The target was a YdhG-like domain-containing protein from Eubacteriales, with this sequence: MVHVTLTERIPEVPRITTVDAYIAEYNGDIQERLKKLRKLILDCSPDITEKISWGMPTFVLRGNLVHFSAQKRHIGFHPAPSAIEAFTSRLSGYKYSKGTVQFPNDKPIPYDLVREMVQFRVLENTAKGKRTEVL

The starting design was a 78-residue minibinder: QERRRRREEVIEKARLFLIMAEEILKDPDADEDDKRFQRNILYYMIAELEELLAEGDEGREEIEALIEKAKRYLRRLQ

Structure prediction before any mutation:
């Protein structure tokens, strides 16, 4: 169940503060998809950490890495514009935009493609910080 | 430096999700659940951008523009 607020005011602190708790709000196939995405993302580097930011699972490696979100009819995968641009030729079967791709609940998630996109983002973020690693 | 890095990360995230919100506004197939998800993101975004303004003046003009755009999109998603 996604936490939803319908007011113009700033939402109060959300009750879901961990990725475990986020995933626990779902069941069945959707929950399994979320578990697989989480594991796959974390497996791309031991330096990746996770949190809930703006109500969704957020993965961090020297800055924002990727996010995902469970929505009514799809899971949104948010790997940033650079990853969408780099992998456009392999996204034609999915609804995607500048920084987001949608994985419909009634189609398989292309986990190998997701892994490659996350690995691309890991290399990007790691390269950005490489000059300071010696310190 | 840490405050500047956080500010840059929040601004980058705001730009990303404003694009997503605009796409939902243009999508004839978007339903109430799609719109509710976007409204929730925009509420969080505005809150964090306003915190950045309270913390200092760096990037104020851009942050204010992002807040105004987020508020405009939020009104259209009602």
């Amino acid at each position: 169940m996604v936490h939803v607020t319908l007011t113009e005011r700033i939402p109060e602190v959300p009750r879901i503060t961990t990725v475990d708790a986020y995933i626990a709000e779902y069941n069945g196939d959707i929950q399994e998809r979320l578990k697989k995405l989480r594991k796959l993302i974390l497996d791309c580097s031991p330096d990746i950490t996770e949190k809930i930011s703006w109500g969704m699972p957020t993965f961090v490696l020297r800055g924002n890495l990727v996010h995902f979100s469970a929505q009514k009819r799809h899971i949104g995968f948010h790997p940033a514009p650079s990853a969408i641009e780099a992998f456009t030729s392999r996204l034609s079967g999915y609804k995607y935009s500048k920084g987001t791709v949608q994985f419909p609940n009634d189609k398989p998630i292309p986990y190998d493609l997701v892994r490659e996109m996350v690995q691309f983002r890991v290399l990007e973020n790691t390269a950005k910080g490489k000059r300071t690693e010696v310190l | 430096q840490e405050r500047r890095r956080r500010r840059e990360e929040v601004i980058e995230k705001a730009r990303l999700f404003l694009i997503m919100a605009e796409e939902i506004l243009k999508d004839p197939d978007a339903d109430e659940d799609d719109k509710r998800f976007q409204r929730n993101i925009l509420y969080y975004m505005i809150a964090e951008l306003e915190e950045l303004l309270a913390e200092g003046d760096e990037g104020r003009e851009e942050i204010e523009a992002l807040i105004e755009k987020a508020k405009r999109y939020l009104r259209r998603l009602q």

The site spanned target strands carrying Ser53, Met56, His67, Ser69 and His78, along with loops carrying Trp54, Gln71, Lys72 and Lys95 through Thr100. The binder laid two helices against it. All structures and outcomes here came from prediction, and none was confirmed by experiment.

When we modeled arginine in place of the binder's Glu48, the complex was greatly destabilized relative to the starting design, our baseline. This second-helix glutamate had hydrogen-bonded to the target's Trp54, whose ring NH needs an acceptor. Arginine, a donor, found no lasting partner, and the binder's Phe17 and Ile41 also lost some packing.

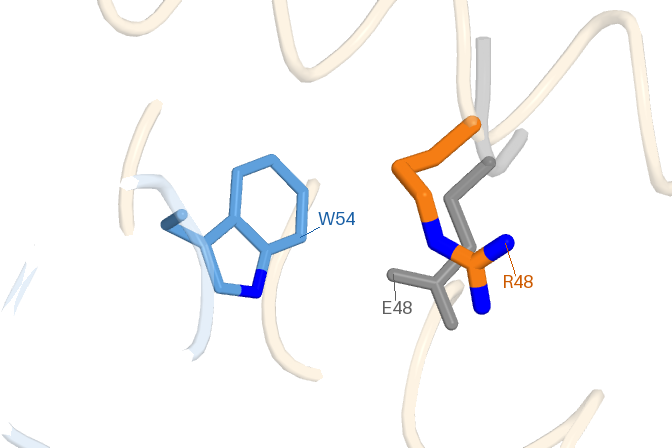
Arginine in place of Glu48 near target Trp54, with the old side chain gray, the new one orange and target residues blue. In every panel, a dashed line is a polar contact in that particular model; the text counts only contacts that most of the models share.

Phenylalanine in place of Leu16, with tryptophan in place of Asp33, looked like a major downgrade in silico. On the first helix, position 16 kept the target's Gly99 and added Ala80 and Pro81. On the second, position 33 gained the target's Gln71 but gave up its salt bridge to Lys72. The binder shifted, perhaps to accommodate the bulk, though neither mutation could be blamed individually.

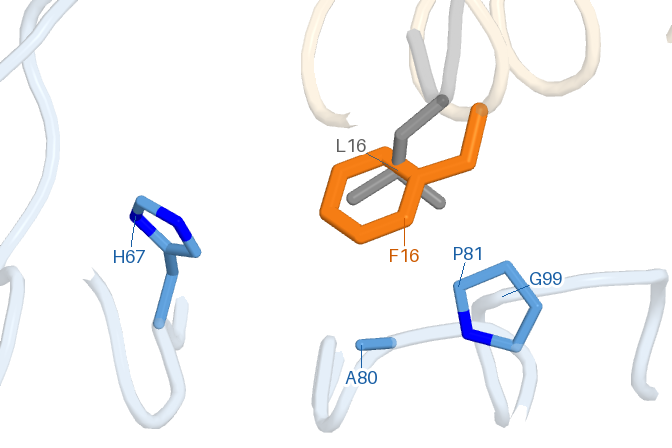
Phenylalanine in place of Leu16, with target His67, Ala80, Pro81 and Gly99.

With tryptophan in place of Met45, the binder was predicted to grip far more loosely than the baseline. The second-helix methionine had rested against the target's Trp54, and the mutant had no reliable docking arrangement. A rigid double ring probably could not fit where a flexible chain had.

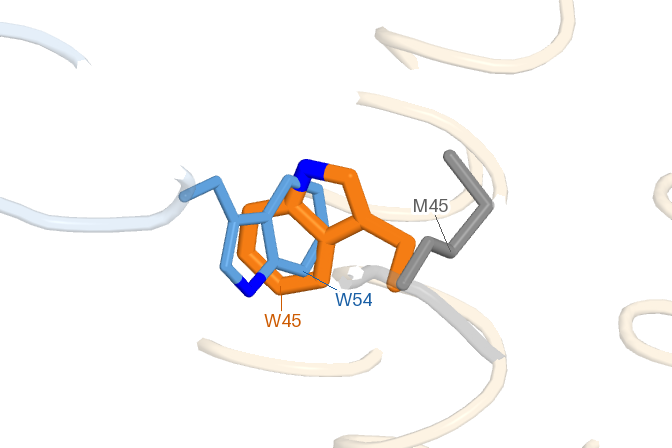
Tryptophan in place of Met45, overlaid on the earlier design's pose beside target Trp54.

Modeling isoleucine in place of Phe37 destabilized the complex. From the second helix, the ring had touched the target's Ser69 and Gln71. Isoleucine reached only Gln71, and the binder's Ile41 lost the target's Trp54. Hydrophobicity alone seemed insufficient here.

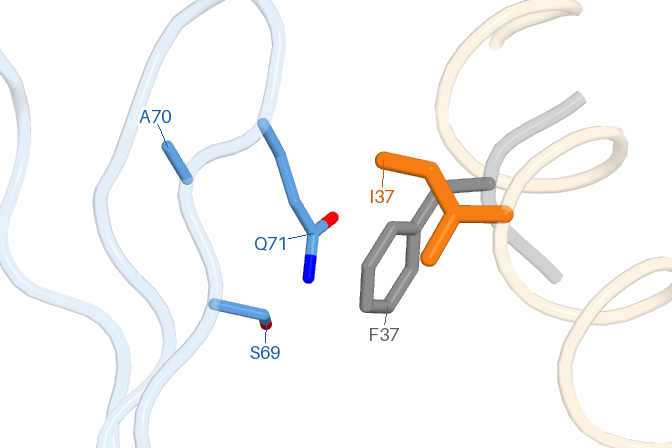
Isoleucine in place of Phe37, with target Ser69, Ala70 and Gln71.

Aspartate in place of both Phe17 and Tyr43 came out as a large computed downgrade. Phe17, on the first helix, had nestled among the target's Trp54, Met56, His67 and His78, while Tyr43, on the second, had leaned on Arg9. The mutant found no convincing placement. Burying a charge in that largely aromatic cluster was a plausible cause, though the mutations were not separated.

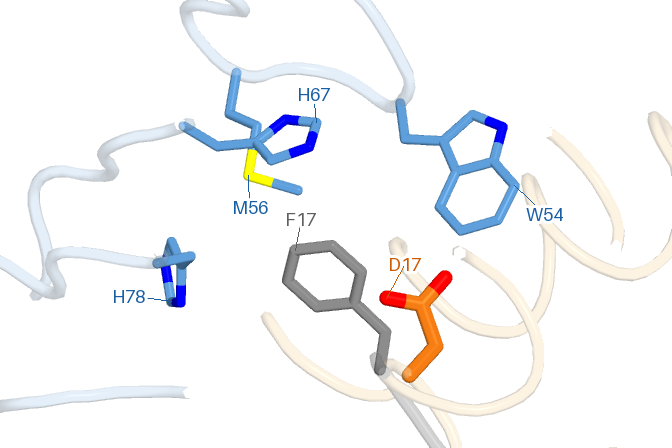
Aspartate in place of Phe17, overlaid on the earlier design's pose with target Trp54, Met56, His67 and His78.

Given alanine in place of Glu32 and isoleucine in place of Phe37, the binder was expected to hold more loosely. Position 32, on the second helix, made no sustained target contact either way. Isoleucine again missed the target's Ser69, and the salt bridge from the binder's Asp33 to Lys72 disappeared. The result resembled that of isoleucine alone.

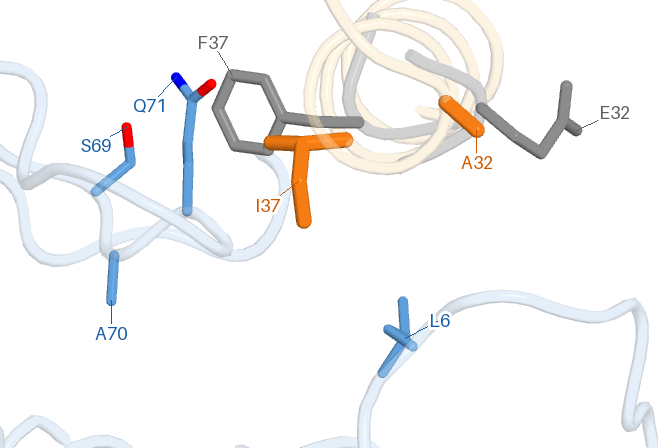
Isoleucine in place of Phe37 and alanine in place of Glu32, with target Leu6, Ser69, Ala70 and Gln71.

When proline in place of Glu32 and histidine in place of the binder's Gln78 were modeled, the complex was essentially unaffected. Neither position 32 nor the binder's tail engaged the target steadily, before or after, which probably explained the tolerance. The baseline stayed.

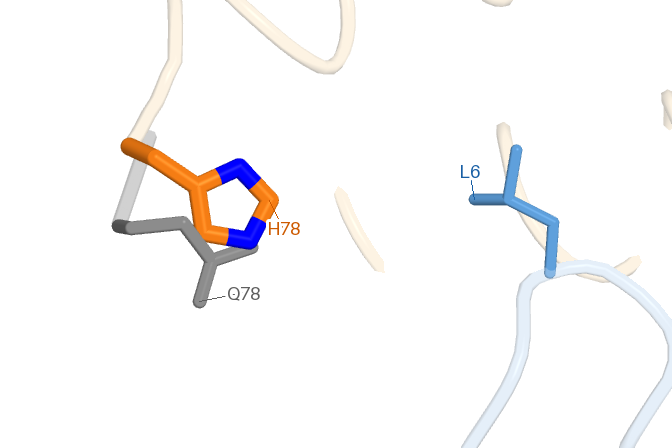
Histidine in place of the binder's Gln78, with target Leu6.

Lysine in place of Met20, with phenylalanine in place of Met45, looked like a severe downgrade in silico. Met20, on the first helix, had lain against the target's His78, and Met45 against Trp54. With a charge at one spot and a ring at the other, the mutant did not dock dependably. Either could have been responsible.

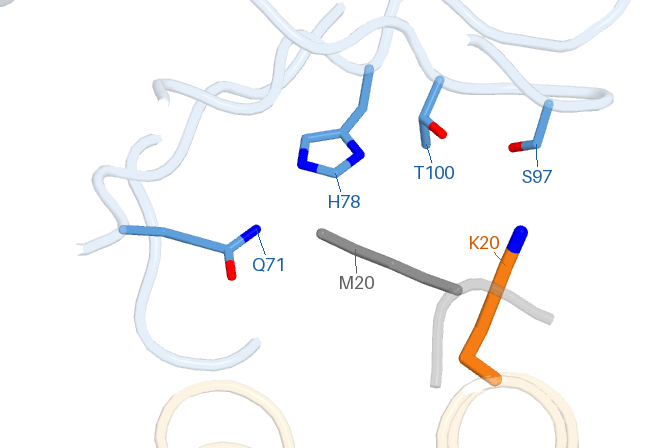
Lysine in place of Met20, with target Gln71, His78, Ser97 and Thr100.

Once threonine was put in place of Phe17 and tryptophan in place of Ala47, the predicted grip was far weaker. Ala47, on the second helix, had had no regular target partner, and the mutant's placement was uncertain. Threonine was probably too small to fill the space among the target's Trp54, Met56, His67 and His78, but the added tryptophan could also have interfered.

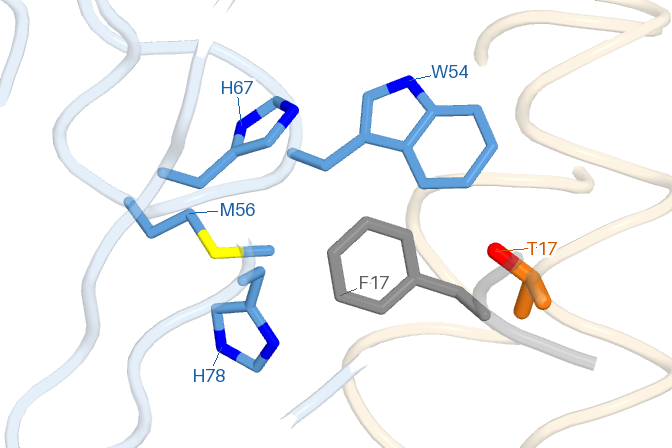
Threonine in place of Phe17, with target Trp54, Met56, His67 and His78.

Modeling glutamate in place of Phe37 and tyrosine in place of Ala47 strongly destabilized the complex. Glutamate kept the target's Gln71 but lost Ser69, tyrosine gained no stable contact, and the binder moved. This again suggested a role for the ring at position 37, without isolating it.

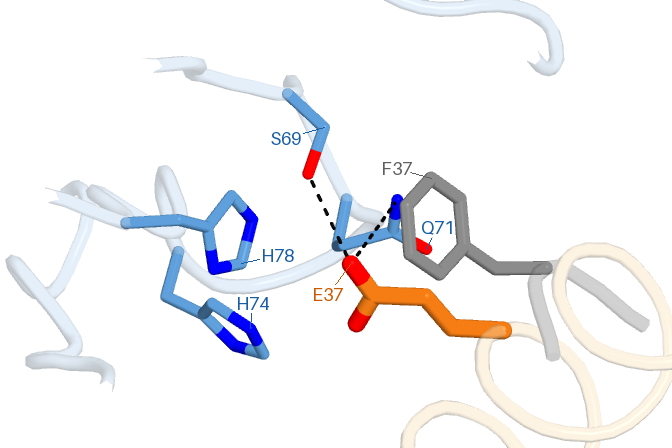
Glutamate in place of Phe37, with target Ser69, Gln71, His74 and His78.

Checked alone, phenylalanine in place of Met45 was a large predicted downgrade. Where methionine had met the target's Trp54, the ring left the binder without a trustworthy pose. This mutation could therefore account for the earlier double mutant's result, leaving lysine at position 20 unjudged.

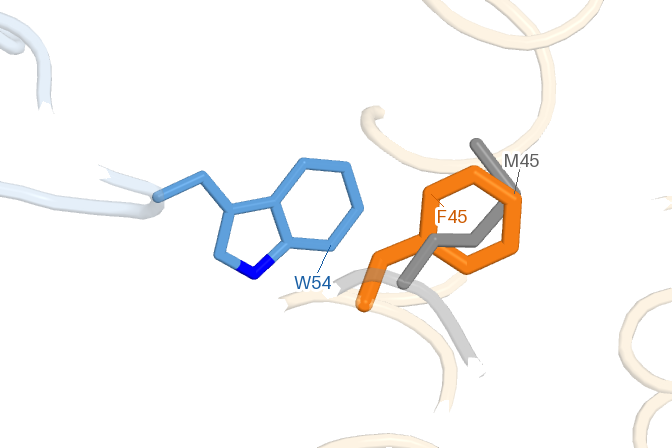
Phenylalanine in place of Met45, beside target Trp54.

With methionine in place of Lys13 and valine in place of Ile41, the binder was predicted to grip more tightly. Lys13, on the first helix, had hydrogen-bonded to the target's Ser53 and touched Trp54 and His67. Methionine traded that bond for packing on Ser53, kept the others and added Met56. Valine, on the second helix, retained Trp54 but released Met56. The binder's Glu9 also reached the target's Asn64, and Glu23 hydrogen-bonded to the backbone of Lys98. An uncharged chain may have suited this rather greasy patch, though the mutations shared the credit. Both entered the baseline.

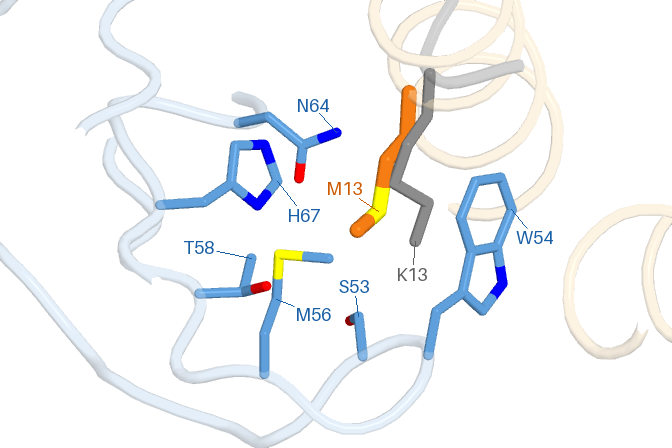
Methionine in place of Lys13, with target Ser53, Trp54, Met56, Thr58, Asn64 and His67.

When isoleucine in place of Met20 was modeled, the complex was stabilized. It kept the target's His78 and added Gly99, while the binder's Leu16 gained Pro81. The contacts from Glu9 to the target's Asn64 and from Val41 to Trp54 dropped away. The branched side chain apparently fitted more snugly against the glycine-bearing loop, and we carried it forward.

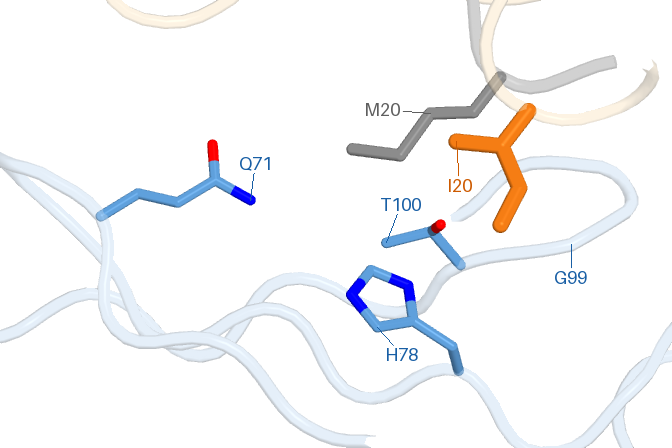
Isoleucine in place of Met20, with target Gln71, His78, Gly99 and Thr100.

Glutamine in place of Tyr43 looked like a wash in silico. The tyrosine's contact with the target's Arg9 vanished without replacement, suggesting that it had contributed little. The baseline kept tyrosine, and the earlier double-aspartate result now pointed more toward position 17.

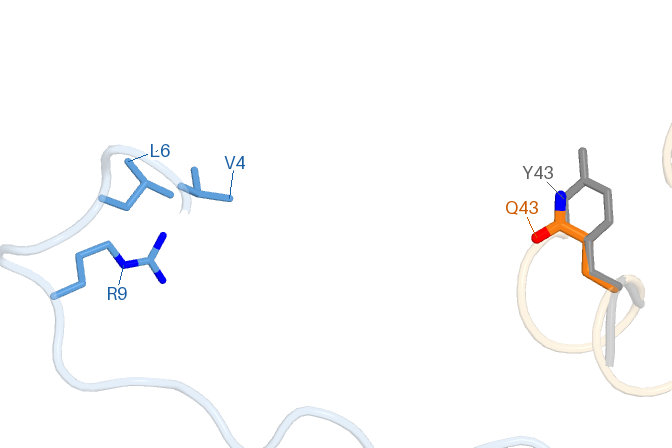
Glutamine in place of Tyr43, with target Val4, Leu6 and Arg9.

With glutamate in place of Asp27, the predicted grip roughly matched the baseline's. Either acid, in the loop between the helices, formed a salt bridge with the target's Lys95. The binder's Ile20 gained the target's Thr100 and Val41 regained Trp54, but Leu16 lost Pro81 and Lys26 approached the like-charged Lys98. These shifts may have canceled, and aspartate stayed.

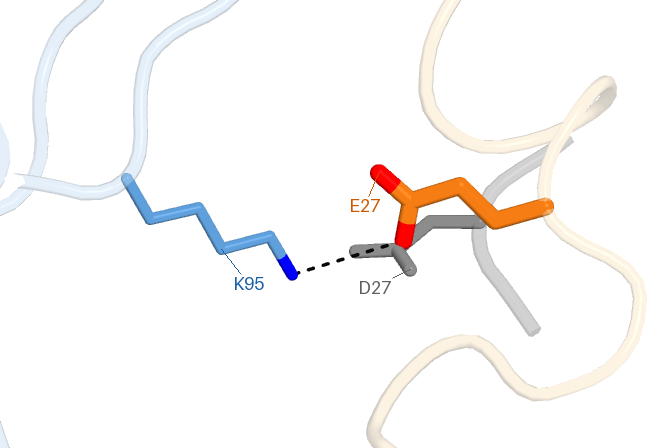
Glutamate in place of Asp27, beside target Lys95.

When asparagine in place of Lys26 and histidine in place of Phe37 were modeled, stability was about unchanged. Position 26, ending the first helix, had no persistent target contact either way. The baseline's Phe37 had touched the target's Met56, Ser69 and Gln71. Histidine kept Met56 and Gln71 and hydrogen-bonded to Ser69, while the binder's Asp33 and Asp34 gained hydrogen bonds to the Lys72 backbone and Gln71, respectively. A polar ring seemed an adequate substitute, but neither mutation was retained.

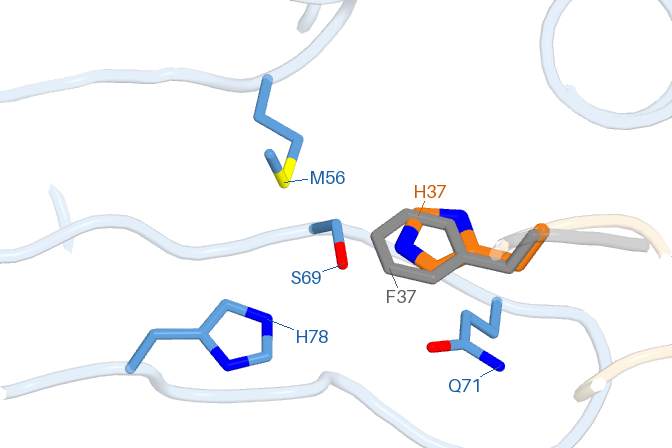
Histidine in place of Phe37, with target Met56, Ser69, Gln71 and His78.

The best design thus carried methionine in place of Lys13, isoleucine in place of Met20 and valine in place of Ile41. It had a confidently modeled interface and far better predicted binding than the start: QERRRRREEVIEMARLFLIIAEEILKDPDADEDDKRFQRNVLYYMIAELEELLAEGDEGREEIEALIEKAKRYLRRLQ

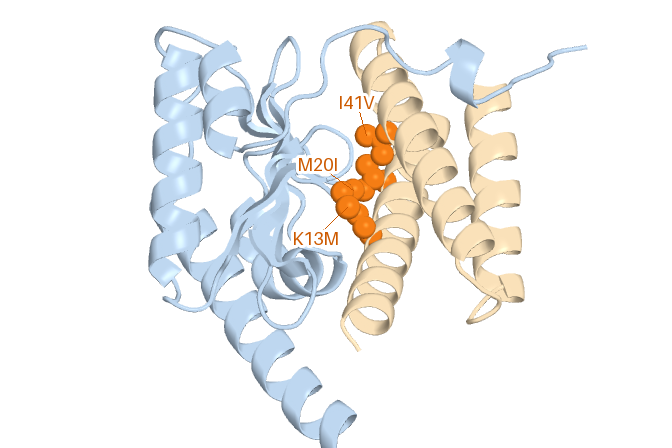
The final complex, with the target pale blue, the binder pale orange and side chains differing from the start as orange spheres.

So what did this target want? The predictions favored a hydrophobic first-helix face: Met13, introduced together with Val41, and Phe17 against the target's Trp54, Met56 and His67, and Ile20 against His78 and Gly99. On the second helix, they favored a flat ring at position 37 that reached Ser69, and slender Met45 and hydrogen-bond-accepting Glu48 beside Trp54. Acids at positions 27 and 33 paired with the target's Lys95 and Lys72, while positions 26, 32, 43 and 78 appeared forgiving.

The predictions argued against aromatics at position 45, arginine at 48 and isoleucine at 37. Less certainly, because the mutations came in pairs, they also disfavored small polar residues at 17, glutamate at 37 and added bulk at 16, 33 and 47.